Engineer: The target is a CsbD-like domain-containing protein from Burkholderiales. Its site is mostly helical, and the binder is an antibody Fv.

Target: MAGKYEGKINMAVGVTKQKLGEITGNKKLQREGQFQKLKGATQDAAETAKTTVKSTGKALGKEVNKGLNQIRNKLKP

Starting design: VH: QITLKESGPTLVKPTQTLTLTCTFSGFSASDPLFMISWIRQPPGKALEWLASINYKDDKNYNPSLKSRLTVTKDTSKNQVVLTMTNMDPVDTATYYCARYILIGFDYWGQGTLVTVSS VL: DIQMTQSPSSLSTSVGDRVTITCRASQDILFFVAWYQQKPGKAPKLLIYDATNLQSGVASRFSGSGSGTDFTFTISSLQPEDVATYFCQQHYTLLSTFGQGTKLEIK

Here is the predicted structure of the unmutated complex.
Amino acid sequence: MAGKYEGKINMAVGVTKQKLGEITGNKKLQREGQFQKLKGATQDAAETAKTTVKSTGKALGKEVNKGLNQIRNKLKP
Amino acid sequence: QITLKESGPTLVKPTQTLTLTCTFSGFSASDPLFMISWIRQPPGKALEWLASINYKDDKNYNPSLKSRLTVTKDTSKNQVVLTMTNMDPVDTATYYCARYILIGFDYWGQGTLVTVSS
Amino acid sequence: DIQMTQSPSSLSTSVGDRVTITCRASQDILFFVAWYQQKPGKAPKLLIYDATNLQSGVASRFSGSGSGTDFTFTISSLQPEDVATYFCQQHYTLLSTFGQGTKLEIK
């Protein structure tokens, strides 16, 4: 179940790491984010080729929002 | 409370260089999460992102305008400065500075209209 | 660059009506969309972040939905103070891009 959305989760986490790296000036975090985004995009392309049916954006958003909310709570103004 | 305010000339002649200053308060340029961006809005058109600067002075520029833009900051004065060279009438716009916080721009200055004409 | 195509460009409707504004991204941007309200002569105000999350202090009649390429902003019951221009913004990339805006008026 989680594996079918793993590509999109990795893309979202990767994007978040890139942005956090840009905000903080952390080049290592930026590169980690780029790698994770690329890995996610590759996984997602392979998964999309296997399954053309998608009514899954809500489930993906929920899972990624859990991770992002934890990160955001550390960054609250 | 968090505020940002743009200042600088409101009328510029073609070919001149524009310098705008963003003065902010309620947050620090020494904060590791500091990031301010410049965004402009031509009359009746969409907002256009121009540049950003973080606490380490890393800078990012809109690729289509990169050769004309410079952003700097003065941490001791709580100021971020945008310079844009070779101004043209198509650059007439309201210029905003805004604080970036991962999810978007949560605080914006009031904006300053810059008119470029002879 | 990621293009954000917003529709409609303007909308005139009545107090109490449901308002729907859409944005379409030129590529999959997951949920990295924010929505802003800009009143005449004022700076934009962040209302919705990450497609669906209501910013603190924002009225509950405002909501957002969507993921991937198609996003929707909704006002459940239009109030007089909601007259403004509304913008979507993608923040999937560092080069933020914005929709052209929807001017909302009360008839």
């Amino acid at each position: 179940m989680a594996g079918k959305y793993e590509g999109k989760i990795n893309m979202a986490v990767g994007v978040t790491k890139q942005k956090l790296g840009e905000i903080t000036g952390n080049k290592k975090l930026q590169r980690e984010g780029q790698f994770q985004k690329l890995k996610g995009a590759t996984q997602d392309a392979a998964e999309t080729a296997k399954t053309t049916v998608k009514s899954t954006g809500k489930a993906l958003g929920k899972e990624v929002n859990k991770g992002l909310n934890q990160i955001r709570n550390k960054l609250k103004p | 409370q968090i505020t940002l305010k743009e200042s600088g000339p409101t009328l510029v002649k073609p070919t001149q260089t524009l310098t705008l200053t963003c003065t902010f308060s309620g947050f620090s340029a020494s904060d590791p999460l500091f990031m301010i961006s410049w965004i402009r809005q031509p009359p009746g058109k969409a907002l256009e992102w121009l540049a950003s600067i973080n606490y380490k002075d890393d800078k990012n520029y809109n690729p289509s305008l990169k050769s004309r833009l410079t952003v700097t900051k003065d941490t001791s004065k709580n100021q971020v400065v945008l310079t844009m060279t070779n101004m043209d009438p198509v650059d007439t716009a309201t210029y905003y500075c805004a604080r970036y916080i991962l999810i978007g721009f949560d605080y914006w200055g009031q904006g300053t209209l810059v008119t470029v004409s002879s | 660059d990621i293009q954000m195509t917003q529709s409609p460009s303007s909308l005139s409707t009545s107090v109490g009506d449901r308002v729907t504004i859409t944005c379409r991204a030129s590529q999959d941007i997951l949920f990295f969309v924010a929505w802003y309200q800009q009143k005449p002569g004022k700076a934009p105000k962040l209302l919705i972040y990450d497609a669906t999350n209501l910013q603190s202090g924002v009225a509950s009649r405002f909501s957002g939905s969507g993921s991937g390429t198609d996003f929707t902003f909704t006002i459940s019951s239009l109030q007089p103070e909601d007259v403004a221009t509304y913008f979507c913004q993608q923040h999937y990339t560092l080069l933020s891009t914005f929709g052209q805006g929807t001017k909302l008026e009360i008839k």

Analyst: The structures, and every verdict on stronger, weaker or unchanged binding, are computed rather than measured. Numbering is sequential along each chain. Each mutant is built on and compared with the template, the best design so far.

Engineer: What about light-chain D28R+L94D? D28 forms a salt bridge with target K8 near target D44, and L94 rests against target E22.

Analyst: The pair is predicted to destabilize the complex greatly. No reliable pose emerges, but repulsion is plausible: arginine would face a lysine, and aspartate a glutamate.

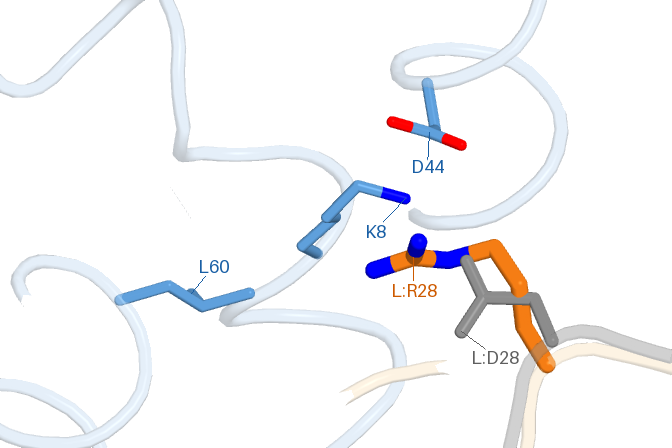
Light-chain D28R overlaid on the earlier pose, with the old side chain gray, the new one orange and target K8, D44 and L60 blue. Each close-up shows one of several predicted models, with close polar atoms joined by dashes; the text follows the consensus of the predictions, so the two can differ.

Engineer: And heavy-chain R99F + light-chain F31H? R99 has no persistent target contact, while F31 lies against target A12, V64 and L68.

Analyst: This ranks far worse, leaving the pose uncertain. Polar histidine may suit that hydrophobic patch poorly, though the heavy-chain replacement could also disturb its own loop.

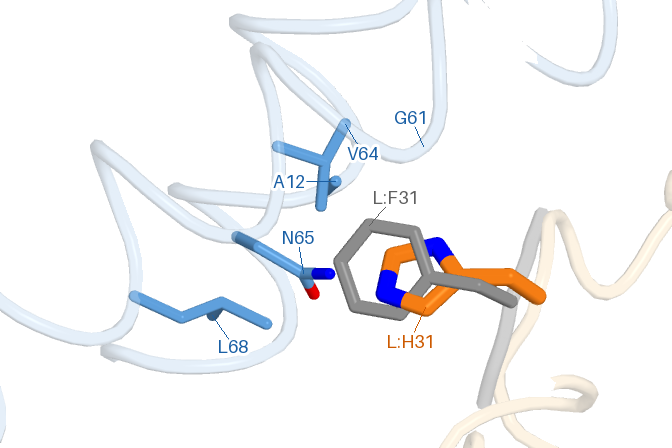
Light-chain F31H with target A12, V64 and L68.

Engineer: In light-chain Y49I+H91Y, framework Y49 lacks a regular contact, and H91 hydrogen-bonds to target K19 through backbone and side chain. What happens?

Analyst: The predicted effect is strongly negative. There is no dependable pose, but the larger tyrosine may be unable to reproduce histidine's bonding geometry.

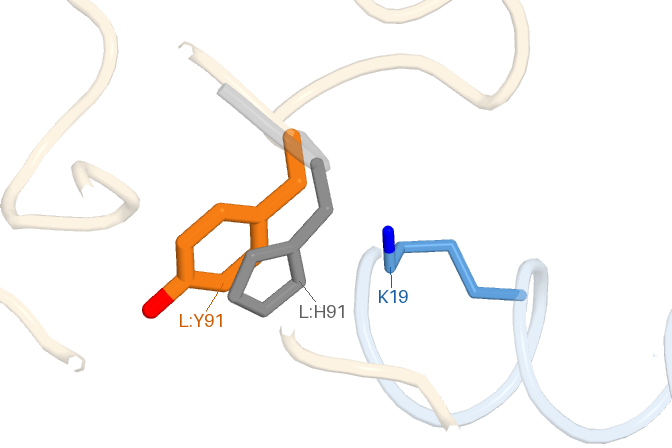
Light-chain H91Y with target K19.

Engineer: How about heavy-chain N60F + light-chain N53S? N60 hydrogen-bonds to target E22, and N53 has no lasting contact.

Analyst: It ranks about the same, so the template stays. Serine remains unengaged, and phenylalanine leans on target E22, perhaps offsetting the lost hydrogen bond.

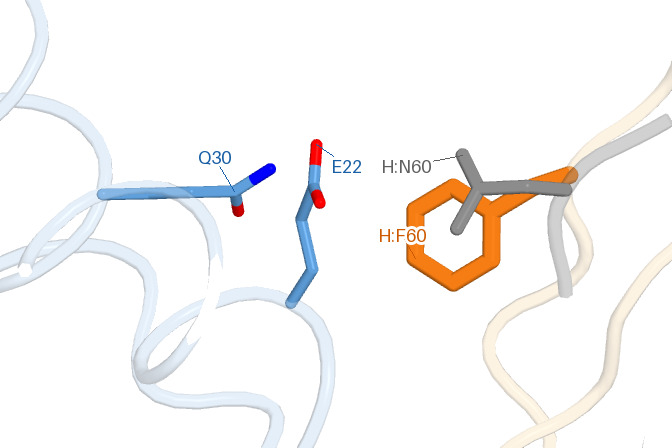
Heavy-chain N60F with target E22 and Q30.

Engineer: Light-chain F32 covers target A12, V15 and K19. What does F32G do?

Analyst: It is computed to be highly unfavorable, and the binder cannot be placed reliably. Removing the ring probably leaves a gap against the helix and loosens CDR-L1.

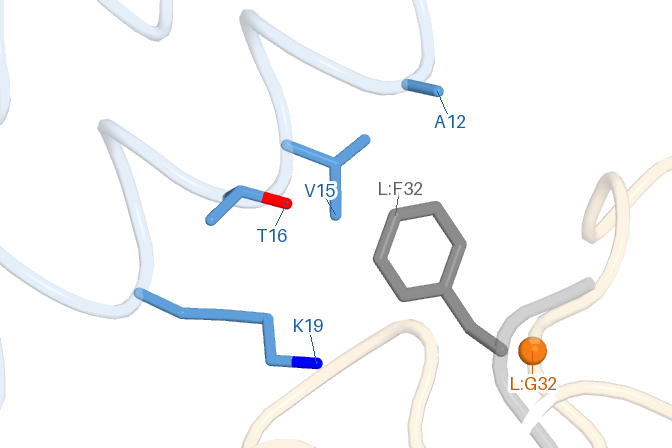
Light-chain F32G with target A12, V15 and K19.

Engineer: What of heavy-chain N60F + light-chain L94I, where both old residues contact target E22?

Analyst: The pair is predicted to stabilize the complex and becomes the template. Both new side chains pack against target E22, and light-chain F31 gains contact with target L60. Since N60F appeared in a neutral pair, isoleucine's shape may help, alone or together with the ring.

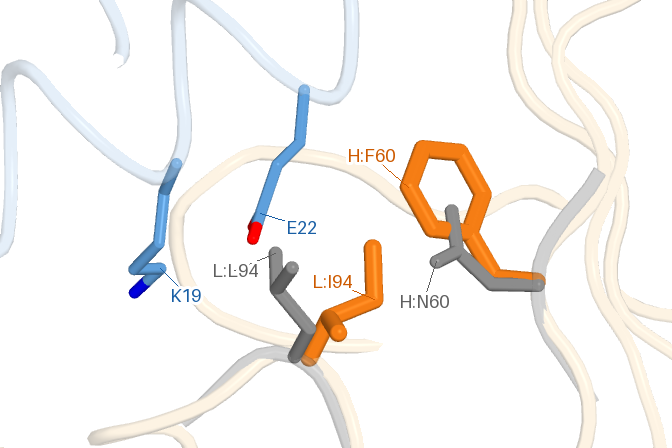
Heavy-chain N60F + light-chain L94I with target K19 and E22.

Engineer: Heavy-chain N54 hydrogen-bonds to the backbone of target E22 and I23, and nestles against I23. And N54K?

Analyst: That ranks far worse, with no trustworthy pose. Lysine is probably too long to replace a compact amide so close to the target backbone.

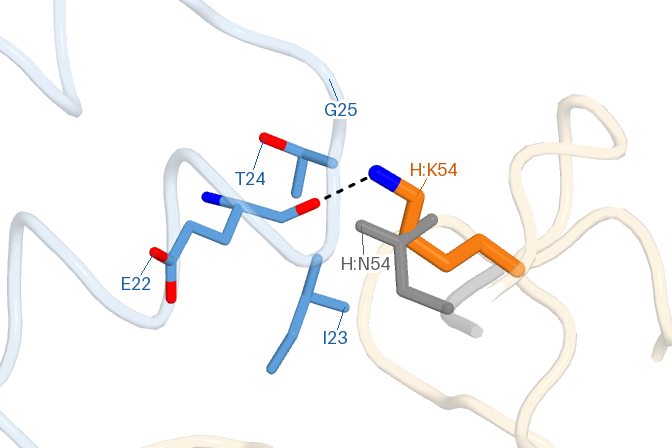
Heavy-chain N54K with target E22 and I23.

Engineer: What about heavy-chain I103A, at a CDR-H3 position without consistent target contact?

Analyst: The predicted effect is neutral, and the replacement is not kept. Alanine only grazes target R72, so bulk here seems dispensable.

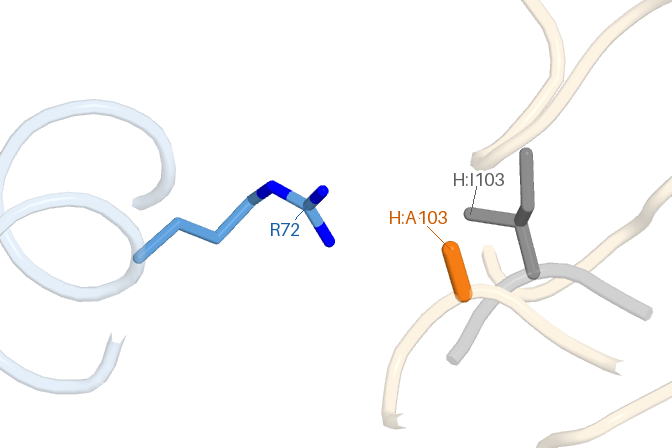
Heavy-chain I103A with target R72.

Engineer: And heavy-chain N54S + light-chain Y92F? N54 makes those backbone bonds, and Y92 sits against target V15.

Analyst: This is computed to be unfavorable. Phenylalanine keeps the packing, but serine merely brushes target E22 and I23. It may be too short to bond, although tyrosine's lost hydroxyl could also matter.

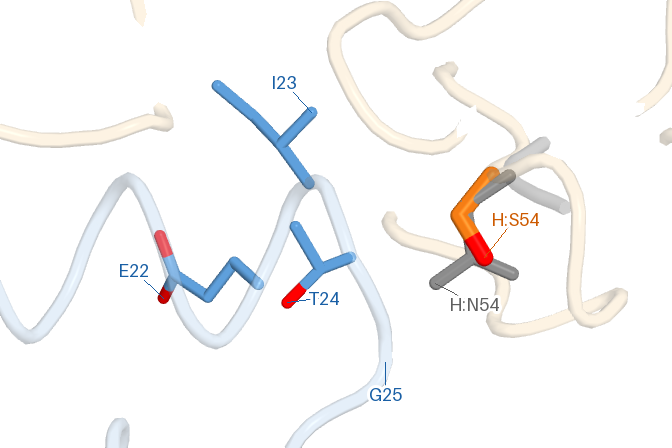
Heavy-chain N54S with target E22 and I23.

Engineer: Light-chain L95, in CDR-L3, has no sustained target contact. How does L95R fare?

Analyst: It ranks better and joins the template. Arginine makes no sustained contact either, though neighboring light-chain I94 now reaches target K19. The contacts offer no direct explanation.

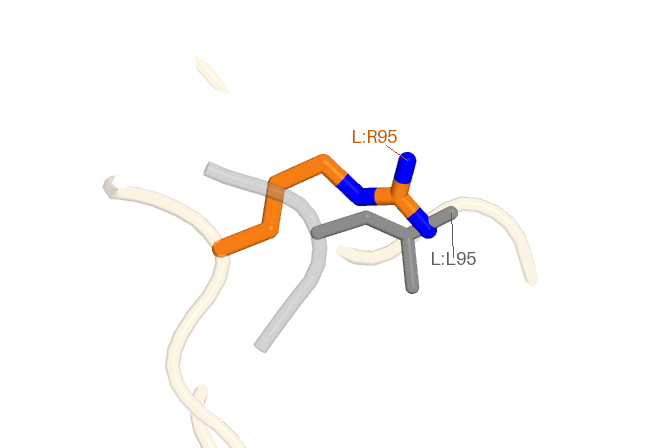
Light-chain L95R, with no target residue near enough to draw.

Engineer: What about heavy-chain M35L + light-chain Y92R? M35 touches target I23, and Y92 target V15.

Analyst: The predicted effect is strongly negative. Both contacts persist, but arginine lies near target K37, and light-chain D28 loses its salt bridge to target K8. Repulsion between the positive charges may shift the light chain.

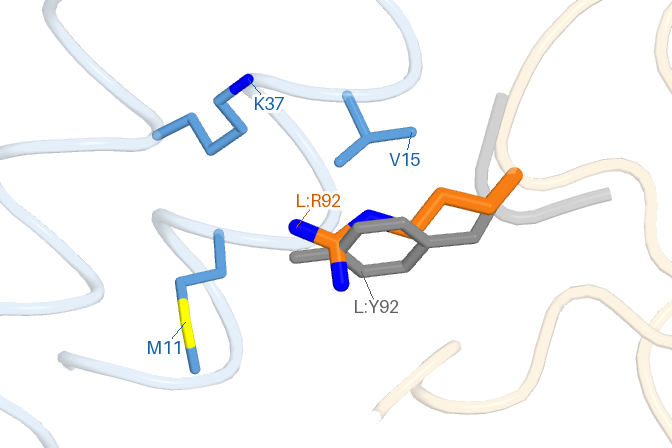
Light-chain Y92R with target M11, V15 and K37.

Engineer: And heavy-chain F60Y + light-chain Y92L, whose old rings meet target E22 and V15, respectively?

Analyst: The mutant ranks worse. Both new residues keep those partners, so the contacts leave the cause unclear.

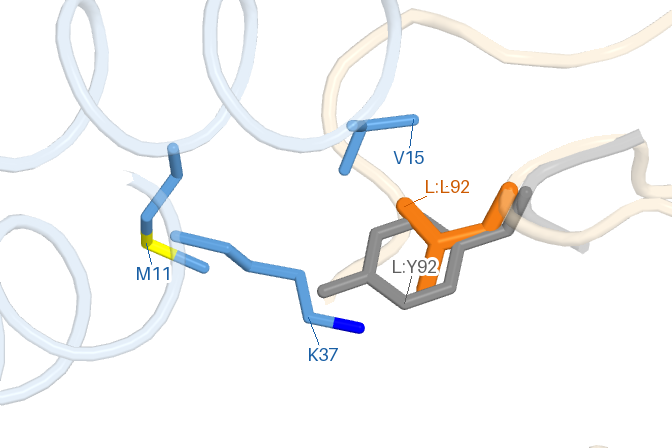
Light-chain Y92L with target M11, V15 and K37.

Engineer: How does heavy-chain P32Q + light-chain D50S compare? P32 skims target I23 and T24, while D50 forms a salt bridge with target R72.

Analyst: It is predicted to destabilize the complex. Glutamine stays peripheral, and serine gives up the bridge for a faint contact with target N65. Heavy-chain Y100 gains a hydrogen bond to target K19, but heavy-chain L102 loses its own, and light-chain I94 leaves that lysine. The lost charge pair may contribute.

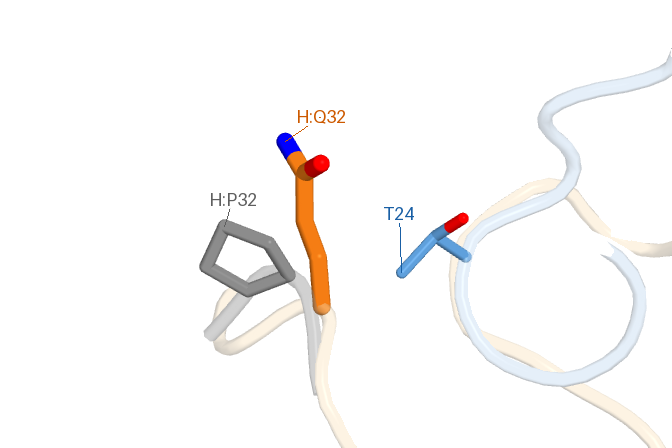
Heavy-chain P32Q with target T24.

Engineer: What of heavy-chain L102W + light-chain F32W? L102 lies on target K19 and L20, its backbone bonding to K19. F32 spans target A12, V15 and K19.

Analyst: This is computed to be very unfavorable. Heavy-chain W102 keeps the bond and meets target T16, L20 and R72, while light-chain W32 retains target A12 and V15. Neither packs against target K19, nor does light-chain I94, suggesting the larger rings fit poorly around it.

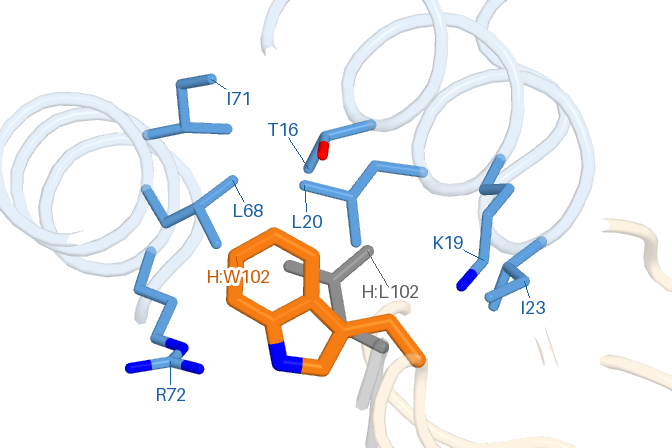
Heavy-chain L102W with target T16, K19, L20 and R72.

Engineer: And heavy-chain F34V+Y55A? Both old residues lightly touch target I23, and Y55 also brushes target T24.

Analyst: The predicted effect is positive, making this the template. Valine keeps a glancing contact with target I23, and alanine has no regular partner. Trimming marginal rings may let the loops settle, but neither replacement is isolated.

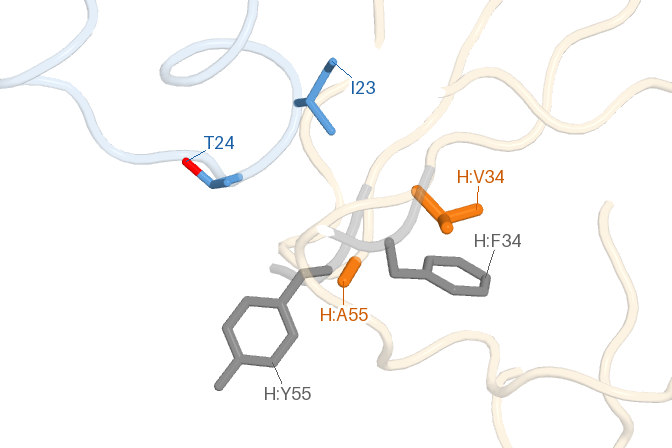
Heavy-chain F34V+Y55A with target I23 and T24.

Engineer: In this template, light-chain D50 only grazes target R72. What does D50Q do?

Analyst: It ranks worse. Glutamine brushes target N65 and L68, a hydrogen bond to target K19 again passes from heavy-chain L102 to Y100, and light-chain F32 loses target A12. Both D50 mutants suggest that the negative charge helps position the binder.

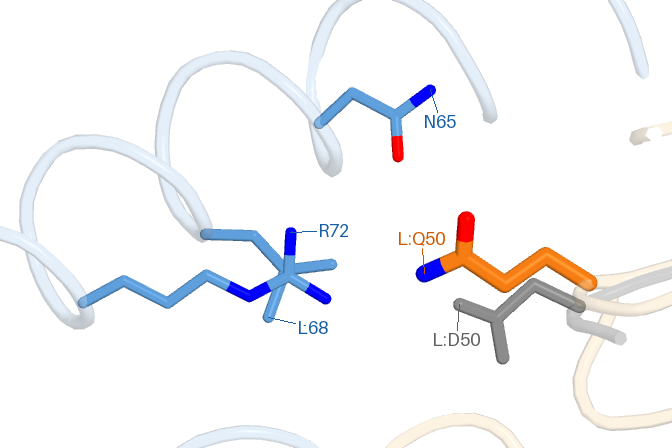
Light-chain D50Q with target N65, L68 and R72.

Engineer: How about heavy-chain K56S + light-chain F32L? K56 rests on target G25, and F32 on target A12, V15 and K19.

Analyst: The pair is computed to be unfavorable. Serine hydrogen-bonds to the backbone of target T24, but leucine retains only target V15. Alongside the glycine and tryptophan mutants, this suggests phenylalanine has the best-fitting size and shape.

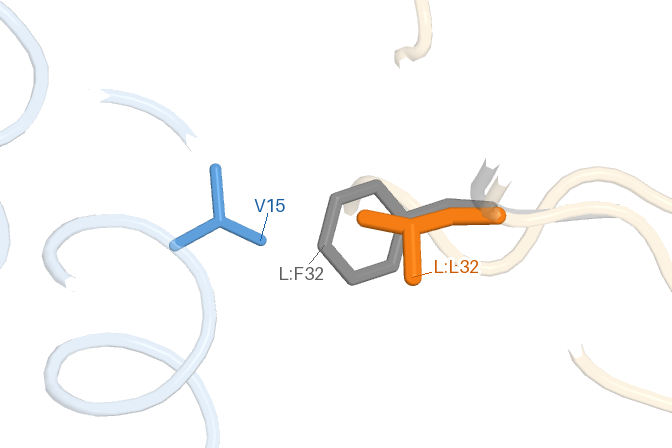
Light-chain F32L with target V15, the old binder overlaid on the new pose.

Engineer: Which design ranks best overall?

Analyst: The one carrying heavy-chain F34V+Y55A+N60F and light-chain L94I+L95R. It ranks far better than the start, and its confidently modelled interface includes a salt bridge from heavy-chain D58 to target K27.

Final design: VH: QITLKESGPTLVKPTQTLTLTCTFSGFSASDPLVMISWIRQPPGKALEWLASINAKDDKFYNPSLKSRLTVTKDTSKNQVVLTMTNMDPVDTATYYCARYILIGFDYWGQGTLVTVSS VL: DIQMTQSPSSLSTSVGDRVTITCRASQDILFFVAWYQQKPGKAPKLLIYDATNLQSGVASRFSGSGSGTDFTFTISSLQPEDVATYFCQQHYTIRSTFGQGTKLEIK

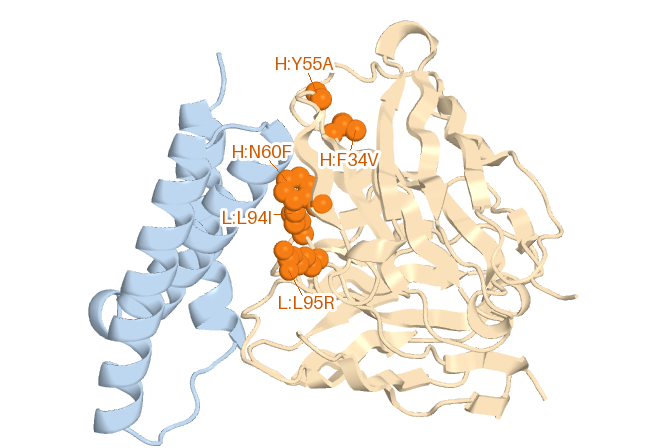
The final complex, with the target pale blue, the binder pale orange and side chains that differ from the start as orange spheres.

Engineer: So what does this target want from a binder?

Analyst: The predictions favor fitted hydrophobic packing on its helices, from phenylalanines at light-chain 31 and 32 and leucine at heavy-chain 102. They favor hydrogen bonds from light-chain H91 to target K19 and from heavy-chain N54 to the target backbone. Heavy-chain F60 with light-chain I94 suits target E22, and light-chain D28 and D50 complement target K8 and R72. Light-chain R95 and the smaller pair at heavy-chain 34 and 55 are also favored, for less clear reasons.

They disfavor placing like charges near target K8, E22 or K37, resizing the side chains around target K19, and replacing heavy-chain N54 or light-chain Y92. Many of these preferences come from paired replacements, so each position's share remains an inference.